Side-chain changes in a nanobody against a DUF3486 family protein

The target, a DUF3486 family protein from Enterobacteriaceae: MENLQKNKRGRLSKIELLPEKIKRKLDKMLISRKYSQTEILNIINQDIVIAGCSELVLSKAGLSRYAISLVNAVSVARKHGEASRRYKHAELHRRLDKLESKIDRLGTRLEQVLEVIEKN

The starting nanobody (VHH): EVQLVESGGGLVQPGGSLTLSCAASGFTFSNAAMAWYRQAPGKKRELVAGIVDDGSTNYDDSVKGRFTISRDNAKNSVYLQMNSLRAEDTAVYYCARSIYLDDEWDAAVWGQGTLVTVSS

Computed backbone of the complex, before any changes:
């Protein structure tokens, strides 16, 4: 399945590859308007590095472009009440898909660890 | 690099008090969520208390009213004041730099731990 991941890599932004919690935190900070983009950049990039994903650190320009697209998407969803409910459901579904993927990867890692233990 | 050094553990009688300290370096402390975890013999490591960058705190129900987490950003330190100690509080206590969102405390970096023993 590594080849399928490579086919997706050429079109995904760094933000779409972030660990789910960090992505959710970024979105929440941007929507809340409690933080400047410089503050968000500093906090989020520190979390990215701490999580072991240093290749995914954001540039100021990348954050700015994402912030504009996120605010626009949220505004469109809120303008249409039914579309807003669909947006929330789609976000939940996407989170469930990502969780399922993490569970599958953990299951694979566990099987690999158990195989190593059995051969010792 | 990132370092967390706990101190203040020891032997104490039931009903006694201890203050744990954790000195942090290698990251911007004032922007980080910090937590204390503990691990009793034969048990999984569990969250005890957390403090986010804005000073908001969270406590495990078993320690509410007895333990107080605090931070000193000038000294890059987080503290755990433990009062009314009980035998079940006996554990190795770990300081952690966490990635925090919505009451989820994912420890990314751990200290070496400090042993607290509560015994007659």
């Amino acid at each position: 399945m590594e080849n399928l991941q490579k086919n997706k890599r050429g079109r995904l932004s760094k933000i779409e590859l972030l660990p789910e919690k960090i992505k959710r935190k970024l979105d929440k900070m941007l929507i809340s308007r409690k933080y400047s983009q410089t503050e968000i950049l500093n906090i989020i990039n520190q979390d990215i590095v701490i999580a072991g994903c240093s290749e995914l650190v954001l540039s100021k320009a990348g954050l700015s472009r994402y912030a504009i697209s996120l605010v626009n998407a949220v505004s469109v969803a809120r303008k249409h009440g039914e579309a807003s409910r669909r947006y929330k459901h789609a976000e939940l579904h996407r989170r469930l898909d990502k969780l399922e993927s993490k569970i599958d990867r953990l299951g694979t890692r566990l099987e690999q660890v158990l195989e190593v233990i059995e051969k010792n | 690099e990132v370092q967390l050094v706990e101190s203040g553990g020891g032997l104490v009688q039931p009903g006694g008090s201890l203050t744990l300290s954790c000195a942090a370096s290698g990251f911007t402390f004032s922007n980080a969520a910090m937590a204390w975890y503990r691990q009793a013999p034969g048990k999984k490591r569990e969250l005890v208390a957390g403090i986010v960058d804005d000073g908001s705190t969270n406590y495990d129900d078993s320690v509410k009213g007895r333990f107080t987490i605090s931070r000193d950003n000038a000294k890059n330190s987080v503290y755990l004041q433990m009062n009314s100690l009980r035998a079940e509080d006996t554990a190795v206590y770990y300081c952690a730099r966490s990635i925090y969102l919505d009451d989820e405390w994912d420890a990314a970096v751990w200290g070496q731990g400090t042993l607290v023993t509560v015994s007659s």

The site was largely helical, with a basic patch formed by target Lys21, Arg24, Lys25 and Lys28, and a mixed surface of Ile43, Gln46, Asp47 and Ile50. The nanobody's CDR3 spanned both. Its Asp102, Glu104 and Asp106 formed salt bridges with the basic patch, Leu101 lay against that patch, Ile99 nestled among target Lys21, Ile22, Asp47 and Ala51, and Arg97 paired with target Asp47. From CDR1, Thr28 hydrogen-bonded to target Gln46 and Asn31 rested on target Ile43.

Numbering runs sequentially along each chain and follows no antibody scheme. All structures and rankings were computed rather than measured, so any change in binding is a prediction. Each variant was built on, and compared with, the best design up to that point, called the reference.

Leu101→Val, in CDR3, ranked better than the starting design and became the reference. Valine lay against target Lys21, Arg24 and Lys25, as leucine had; the long aliphatic stems of these residues make a reasonable bed for a nonpolar group. Binder Asp102 gained packing against target Lys28, while Ile99 and Glu104 lost their backbone hydrogen bonds to target Lys21. The loop may have settled more favorably, but these contacts do not clearly explain the gain.

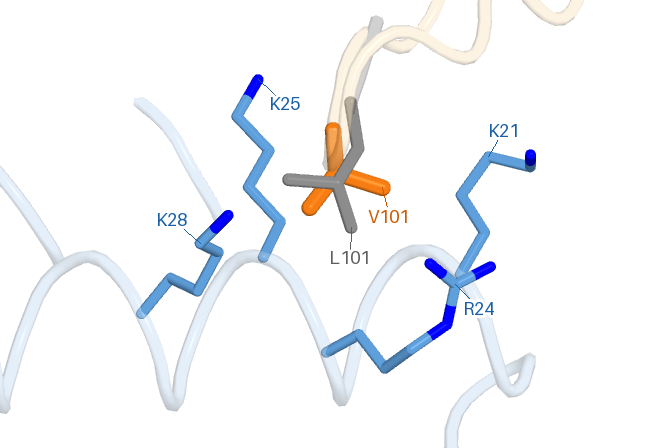
Leu101→Val beside target Lys21, Arg24, Lys25 and Lys28, with the old side chain in gray, the new one in orange and target residues in blue. Throughout, dashed lines are the polar contacts of just the one model drawn; only those that persist from model to model count as bonds in the text.

Ala33→Asp/Asp53→Asn ranked far better, and both changes were carried forward. In CDR1, Ala33 had made no consistent contact, whereas aspartate formed a salt bridge with target Lys25. In CDR2, residue 53 only grazed target Ile43 before and after. Giving Lys25 a charge partner was the likeliest source of the gain, although removing the charge at 53 could also have contributed.

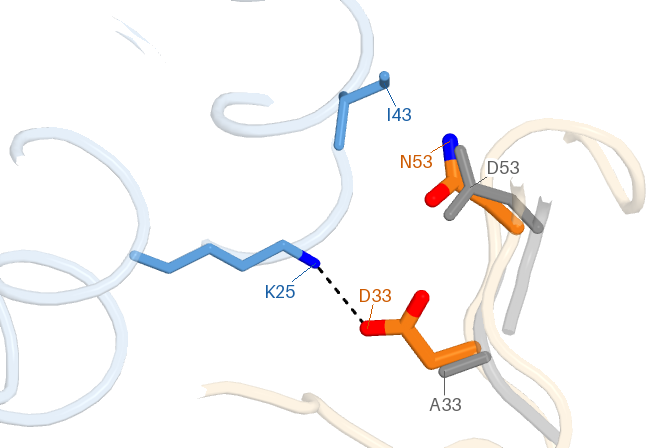
Ala33→Asp/Asp53→Asn, shown with target Lys25 and Ile43.

With Asp102→Trp, the design ranked far worse. The CDR3 aspartate had bridged target Arg24 and Lys28 and packed against the lysine, but the variant could not be placed reliably on the target. Presumably a bulky, neutral indole was a poor substitute for a small carboxylate between positive charges.

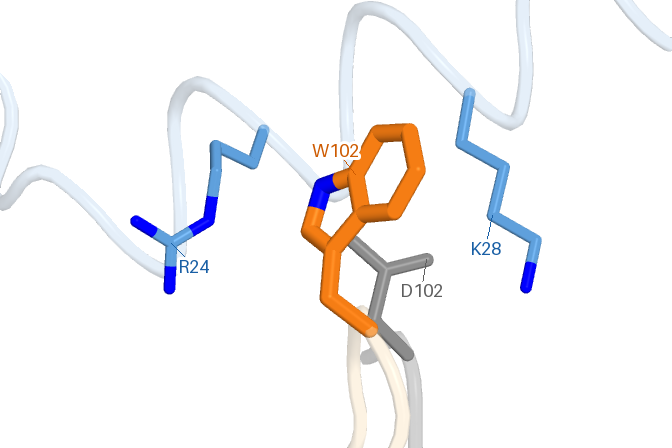
Asp102→Trp, with target Arg24 and Lys28.

Phe27→Arg/Ile99→Thr ranked far worse than the reference and gave no dependable binding geometry. Phe27, in CDR1, had only brushed target Gln46 and Ile50, while Ile99 had packed against target Lys21, Ile22 and Asp47. A smaller, polar threonine would be expected to weaken that packing, and arginine might have disturbed the fold of CDR1. Their effects could not be separated.

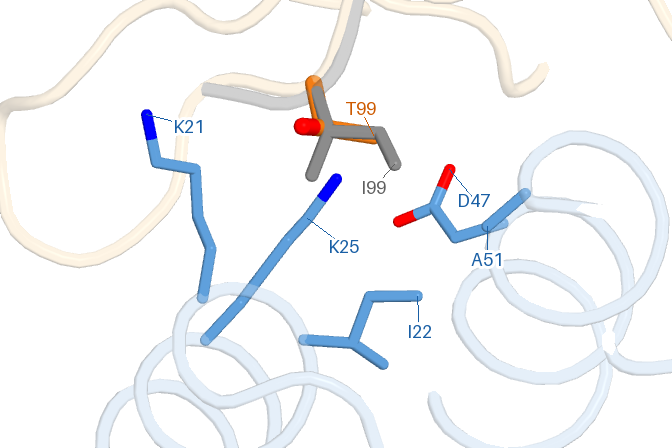
Ile99→Thr, with the variant laid onto the earlier design's pose, among target Lys21, Ile22, Lys25, Asp47 and Ala51.

Val101→Ile ranked worse, so valine stayed. Isoleucine kept the contacts with target Lys21, Arg24 and Lys25 and also reached Lys28. Nothing in those contacts accounted for the drop, and touching more of the target evidently did not ensure a better rank.

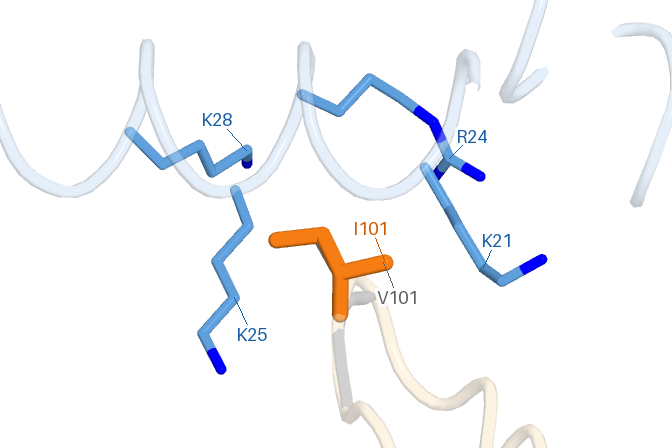
Val101→Ile, with the old binder laid onto the new pose, beside target Lys21, Arg24, Lys25 and Lys28.

The CDR3 pair Tyr100→Gln/Asp106→Glu ranked about the same as the reference and was not kept. Residue 100 made only glancing contact with target Lys25 in either form, and glutamate at 106 leaned on target Lys21 as aspartate had. The tolerance made sense, since one change was peripheral and the other preserved an acid beside a lysine.

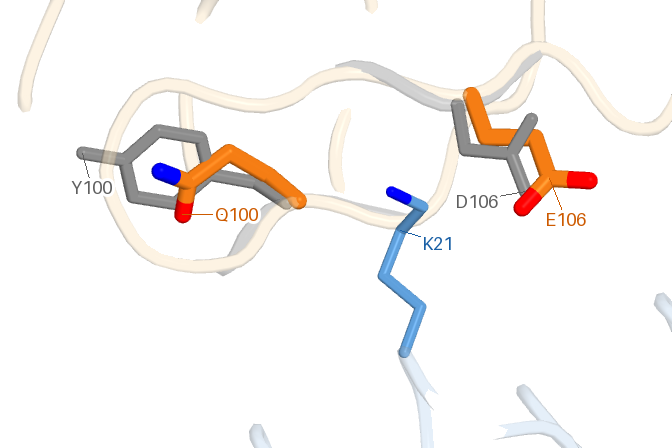
Tyr100→Gln/Asp106→Glu, shown with target Lys21.

The Asp33→Phe variant ranked far worse. It removed the carboxylate that had paired with target Lys25, and no trustworthy model of the complex emerged. Besides losing the charge, the change may have forced a large ring into a space that could not take it.

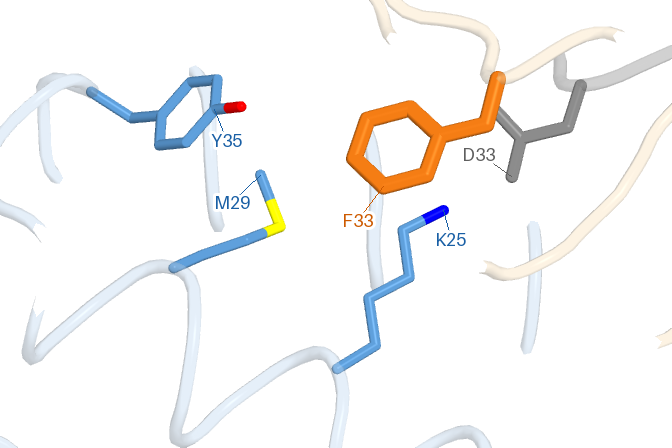
Asp33→Phe, with target Lys25, Met29 and Tyr35.

Arg97→Asp/Val101→Gln ranked far worse, leaving the nanobody's placement uncertain. Arg97 had formed a salt bridge with target Asp47 and lain against Ile50, so an aspartate there would set acid against acid. Glutamine at 101 would put a polar amide where valine had met target Lys21, Arg24 and Lys25. The charge reversal was the more obvious suspect, but neither change was tested alone.

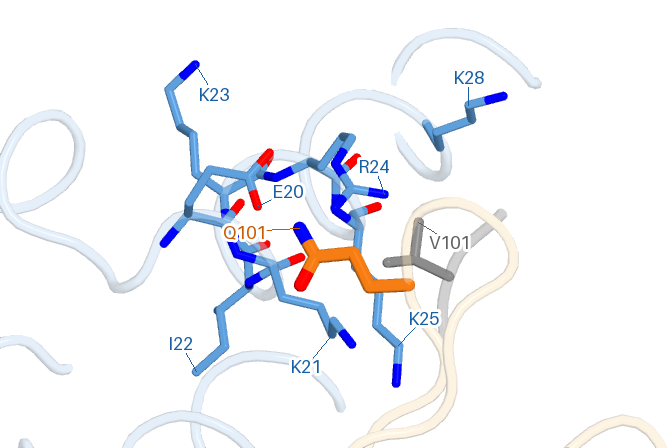
Val101→Gln, with the variant laid onto the earlier design's pose, near target residues including Lys21, Arg24, Lys25 and Lys28.

Thr28→Asn/Asn53→Tyr left the ranking essentially unchanged, and the reference stood. Asparagine at 28 kept the backbone hydrogen bond to target Gln46 but lost threonine's additional hydrogen bond to it. At 53, where asparagine had scarcely reached target Ile43, tyrosine packed against Lys25, Met29, Tyr35 and Ile43 and hydrogen-bonded to Tyr35, in a target loop. A loss and a gain might have cancelled, or neither might have mattered much.

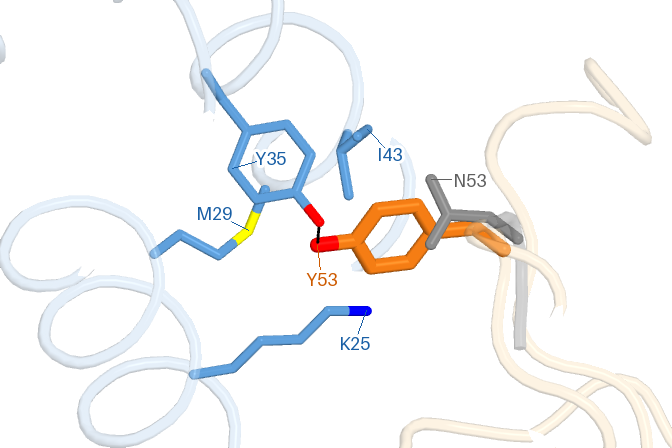
Asn53→Tyr among target Lys25, Met29, Tyr35 and Ile43.

With Val101→Met, the design ranked worse. Like isoleucine, methionine added target Lys28 to the contacts with Lys21, Arg24 and Lys25, and here binder Glu104 also lost its salt bridge to target Arg24. That loss may have contributed, although isoleucine had fallen behind without it.

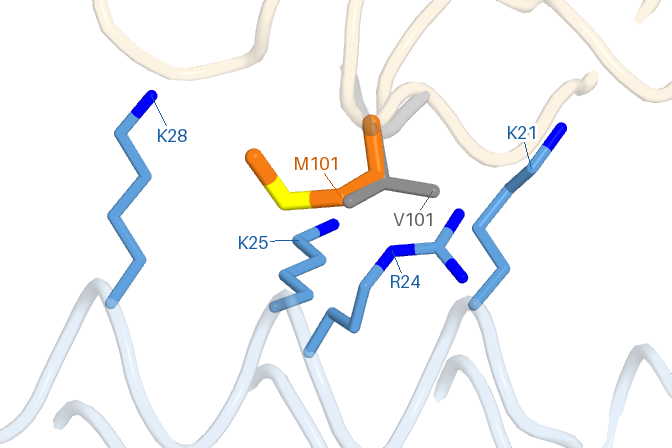
Val101→Met, with the old binder laid onto the new pose, beside target Lys21, Arg24, Lys25 and Lys28.

Asn31→Tyr, in CDR1, ranked better and was taken into the reference. Asparagine had rested on target Ile43 alone, whereas tyrosine lay across Asn42, Ile43 and Gln46 and hydrogen-bonded to Asn42. Binder Phe27 also came to pack against target Gln46. The gain probably came from a ring broad enough to cover a turn of helix, with a hydroxyl suited to its polar residues.

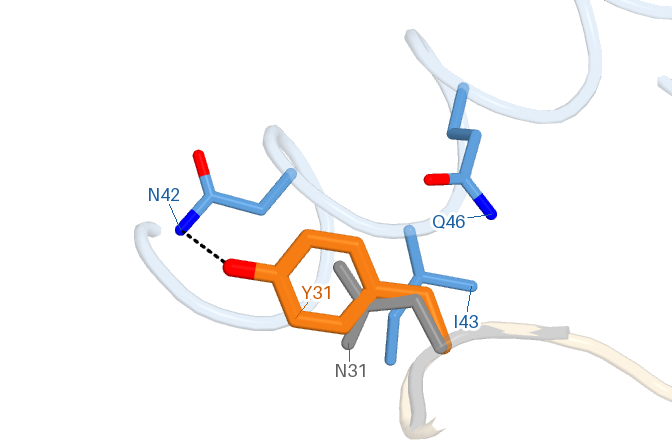
Asn31→Tyr, with target Asn42, Ile43 and Gln46.

Asn53→Tyr, this time alone, ranked about level with the new reference and was not adopted. Asparagine had skimmed target Tyr35 and Ile43; tyrosine again packed against Lys25, Met29, Tyr35 and Ile43, with a hydrogen bond to Tyr35. Binder Asp33, however, now sat close to target Asp47, and repulsion between those acids may have offset any benefit of the packing.

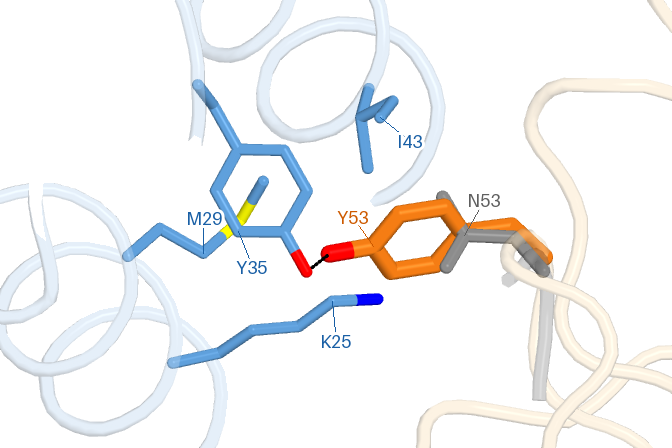
Asn53→Tyr, shown with target Lys25, Met29, Tyr35 and Ile43.

The Ala32→Asn variant ranked far worse and could not be positioned with confidence. This CDR1 alanine had made only marginal contact with target Gln46, so lost contacts hardly explained the result. More likely there was little room for a larger, polar side chain, either at the interface or within the loop.

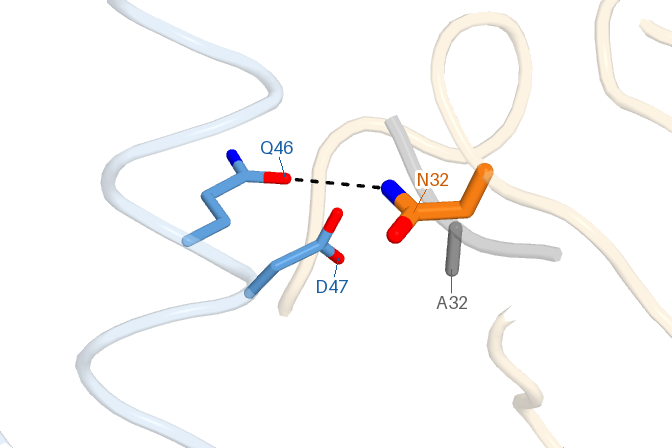
Ala32→Asn, with target Gln46 and Asp47.

Asn53→Ala/Glu104→Tyr ranked worse. Alanine gave up the faint contacts with target Tyr35 and Ile43, and tyrosine gave up glutamate's salt bridges to target Lys21 and Arg24. Neither new side chain engaged the target consistently. The salt bridges were the more visible loss, but the drop could not be assigned to either change.

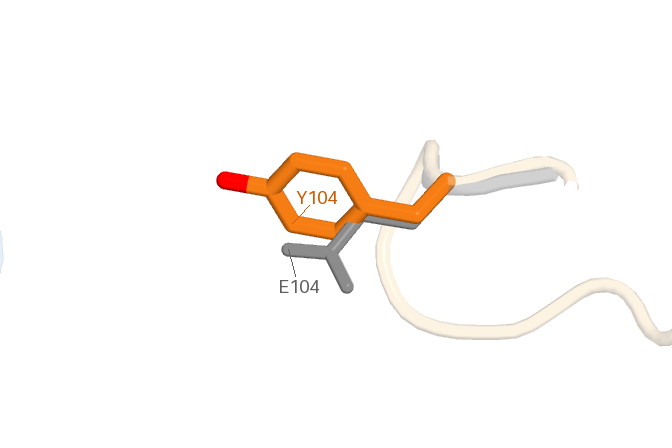
Glu104→Tyr, with the old binder laid onto the new pose and no target residue near enough to be drawn.

For Val101→Tyr/Glu104→Gln the rank was about the same, and the reference was retained. Tyrosine covered target Lys21, Arg24 and Lys25 as valine had, while glutamine lost the salt bridges to Lys21 and Arg24 and found no stable partner. Binder Ile99 gained packing against target Lys21, and binder Asp102 packed against target Arg24 but lost its bridge to Lys28. Either the new packing compensated or Glu104 mattered less than its contacts suggested. The result also argued against a simple size limit at 101.

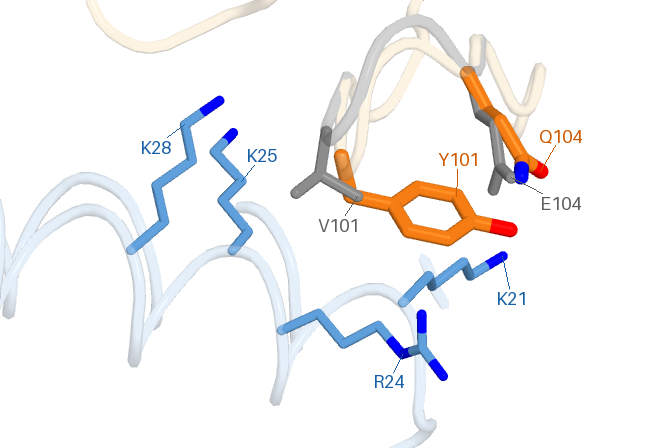
Val101→Tyr/Glu104→Gln beside target Lys21, Arg24, Lys25 and Lys28.

Asp33→Ala ranked worse, so aspartate stayed. Restoring the starting alanine removed the salt bridge to target Lys25 and left no steady contact at this position, and added packing of binder Val109 against target Ile50 did not make up for it. Because Asn53 was still present, this showed that Asp33 helped in its own right. The drop was milder than with phenylalanine, consistent with an extra penalty for bulk, though the references differed.

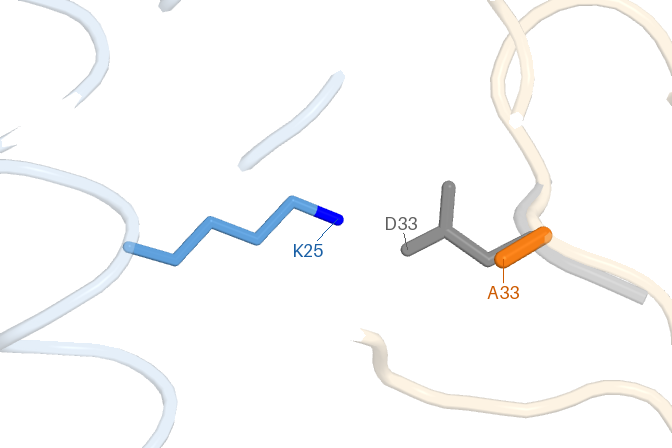
Asp33→Ala, with target Lys25.

The best design overall carried Asn31→Tyr/Ala33→Asp/Asp53→Asn/Leu101→Val. It ranked far better than the start, and its interface was predicted with confidence.

Its sequence: EVQLVESGGGLVQPGGSLTLSCAASGFTFSYADMAWYRQAPGKKRELVAGIVNDGSTNYDDSVKGRFTISRDNAKNSVYLQMNSLRAEDTAVYYCARSIYVDDEWDAAVWGQGTLVTVSS

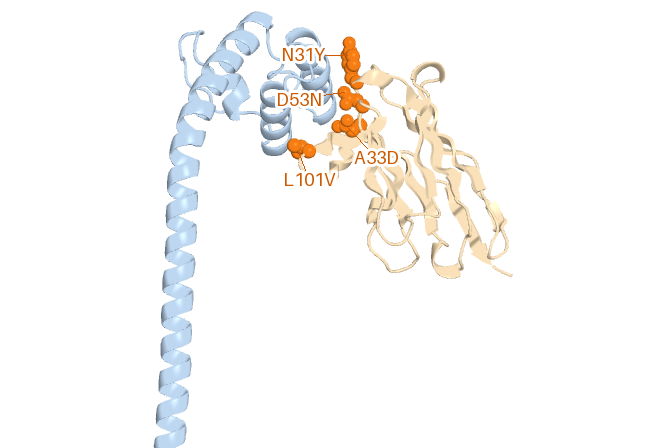
The whole final complex, with the target in pale blue, the binder in pale orange and the side chains that differ from the start as orange spheres.

Taken together, the predictions favored a binder that met the target's basic patch with acids. The best support was for Asp33 opposite target Lys25 and Asp102 opposite target Arg24 and Lys28. In the final model, binder Glu104 also paired with target Lys21 and Arg24, Asp106 with Lys21, and Asp54 with Lys34. Of these, Glu104 and Asp106 were each replaced in a double variant without net cost, and Asp54 was never varied. On the mixed surface, the predictions favored tyrosine at 31 against target Asn42, Ile43 and Gln46, with binder Phe27 and the backbone hydrogen bond of Thr28 also holding Gln46. They favored keeping a positive Arg97 opposite target Asp47 and a nonpolar Ile99 against target Ile22, though that evidence came from paired changes.

At binder position 101, valine was preferred to leucine, isoleucine and methionine. The things to avoid were large aromatics in place of the acids at 33 and 102, a larger polar residue in place of Ala32, and probably a charge reversal at 97. Extra contacts alone, such as those of tyrosine at 53, were not enough to improve predicted binding.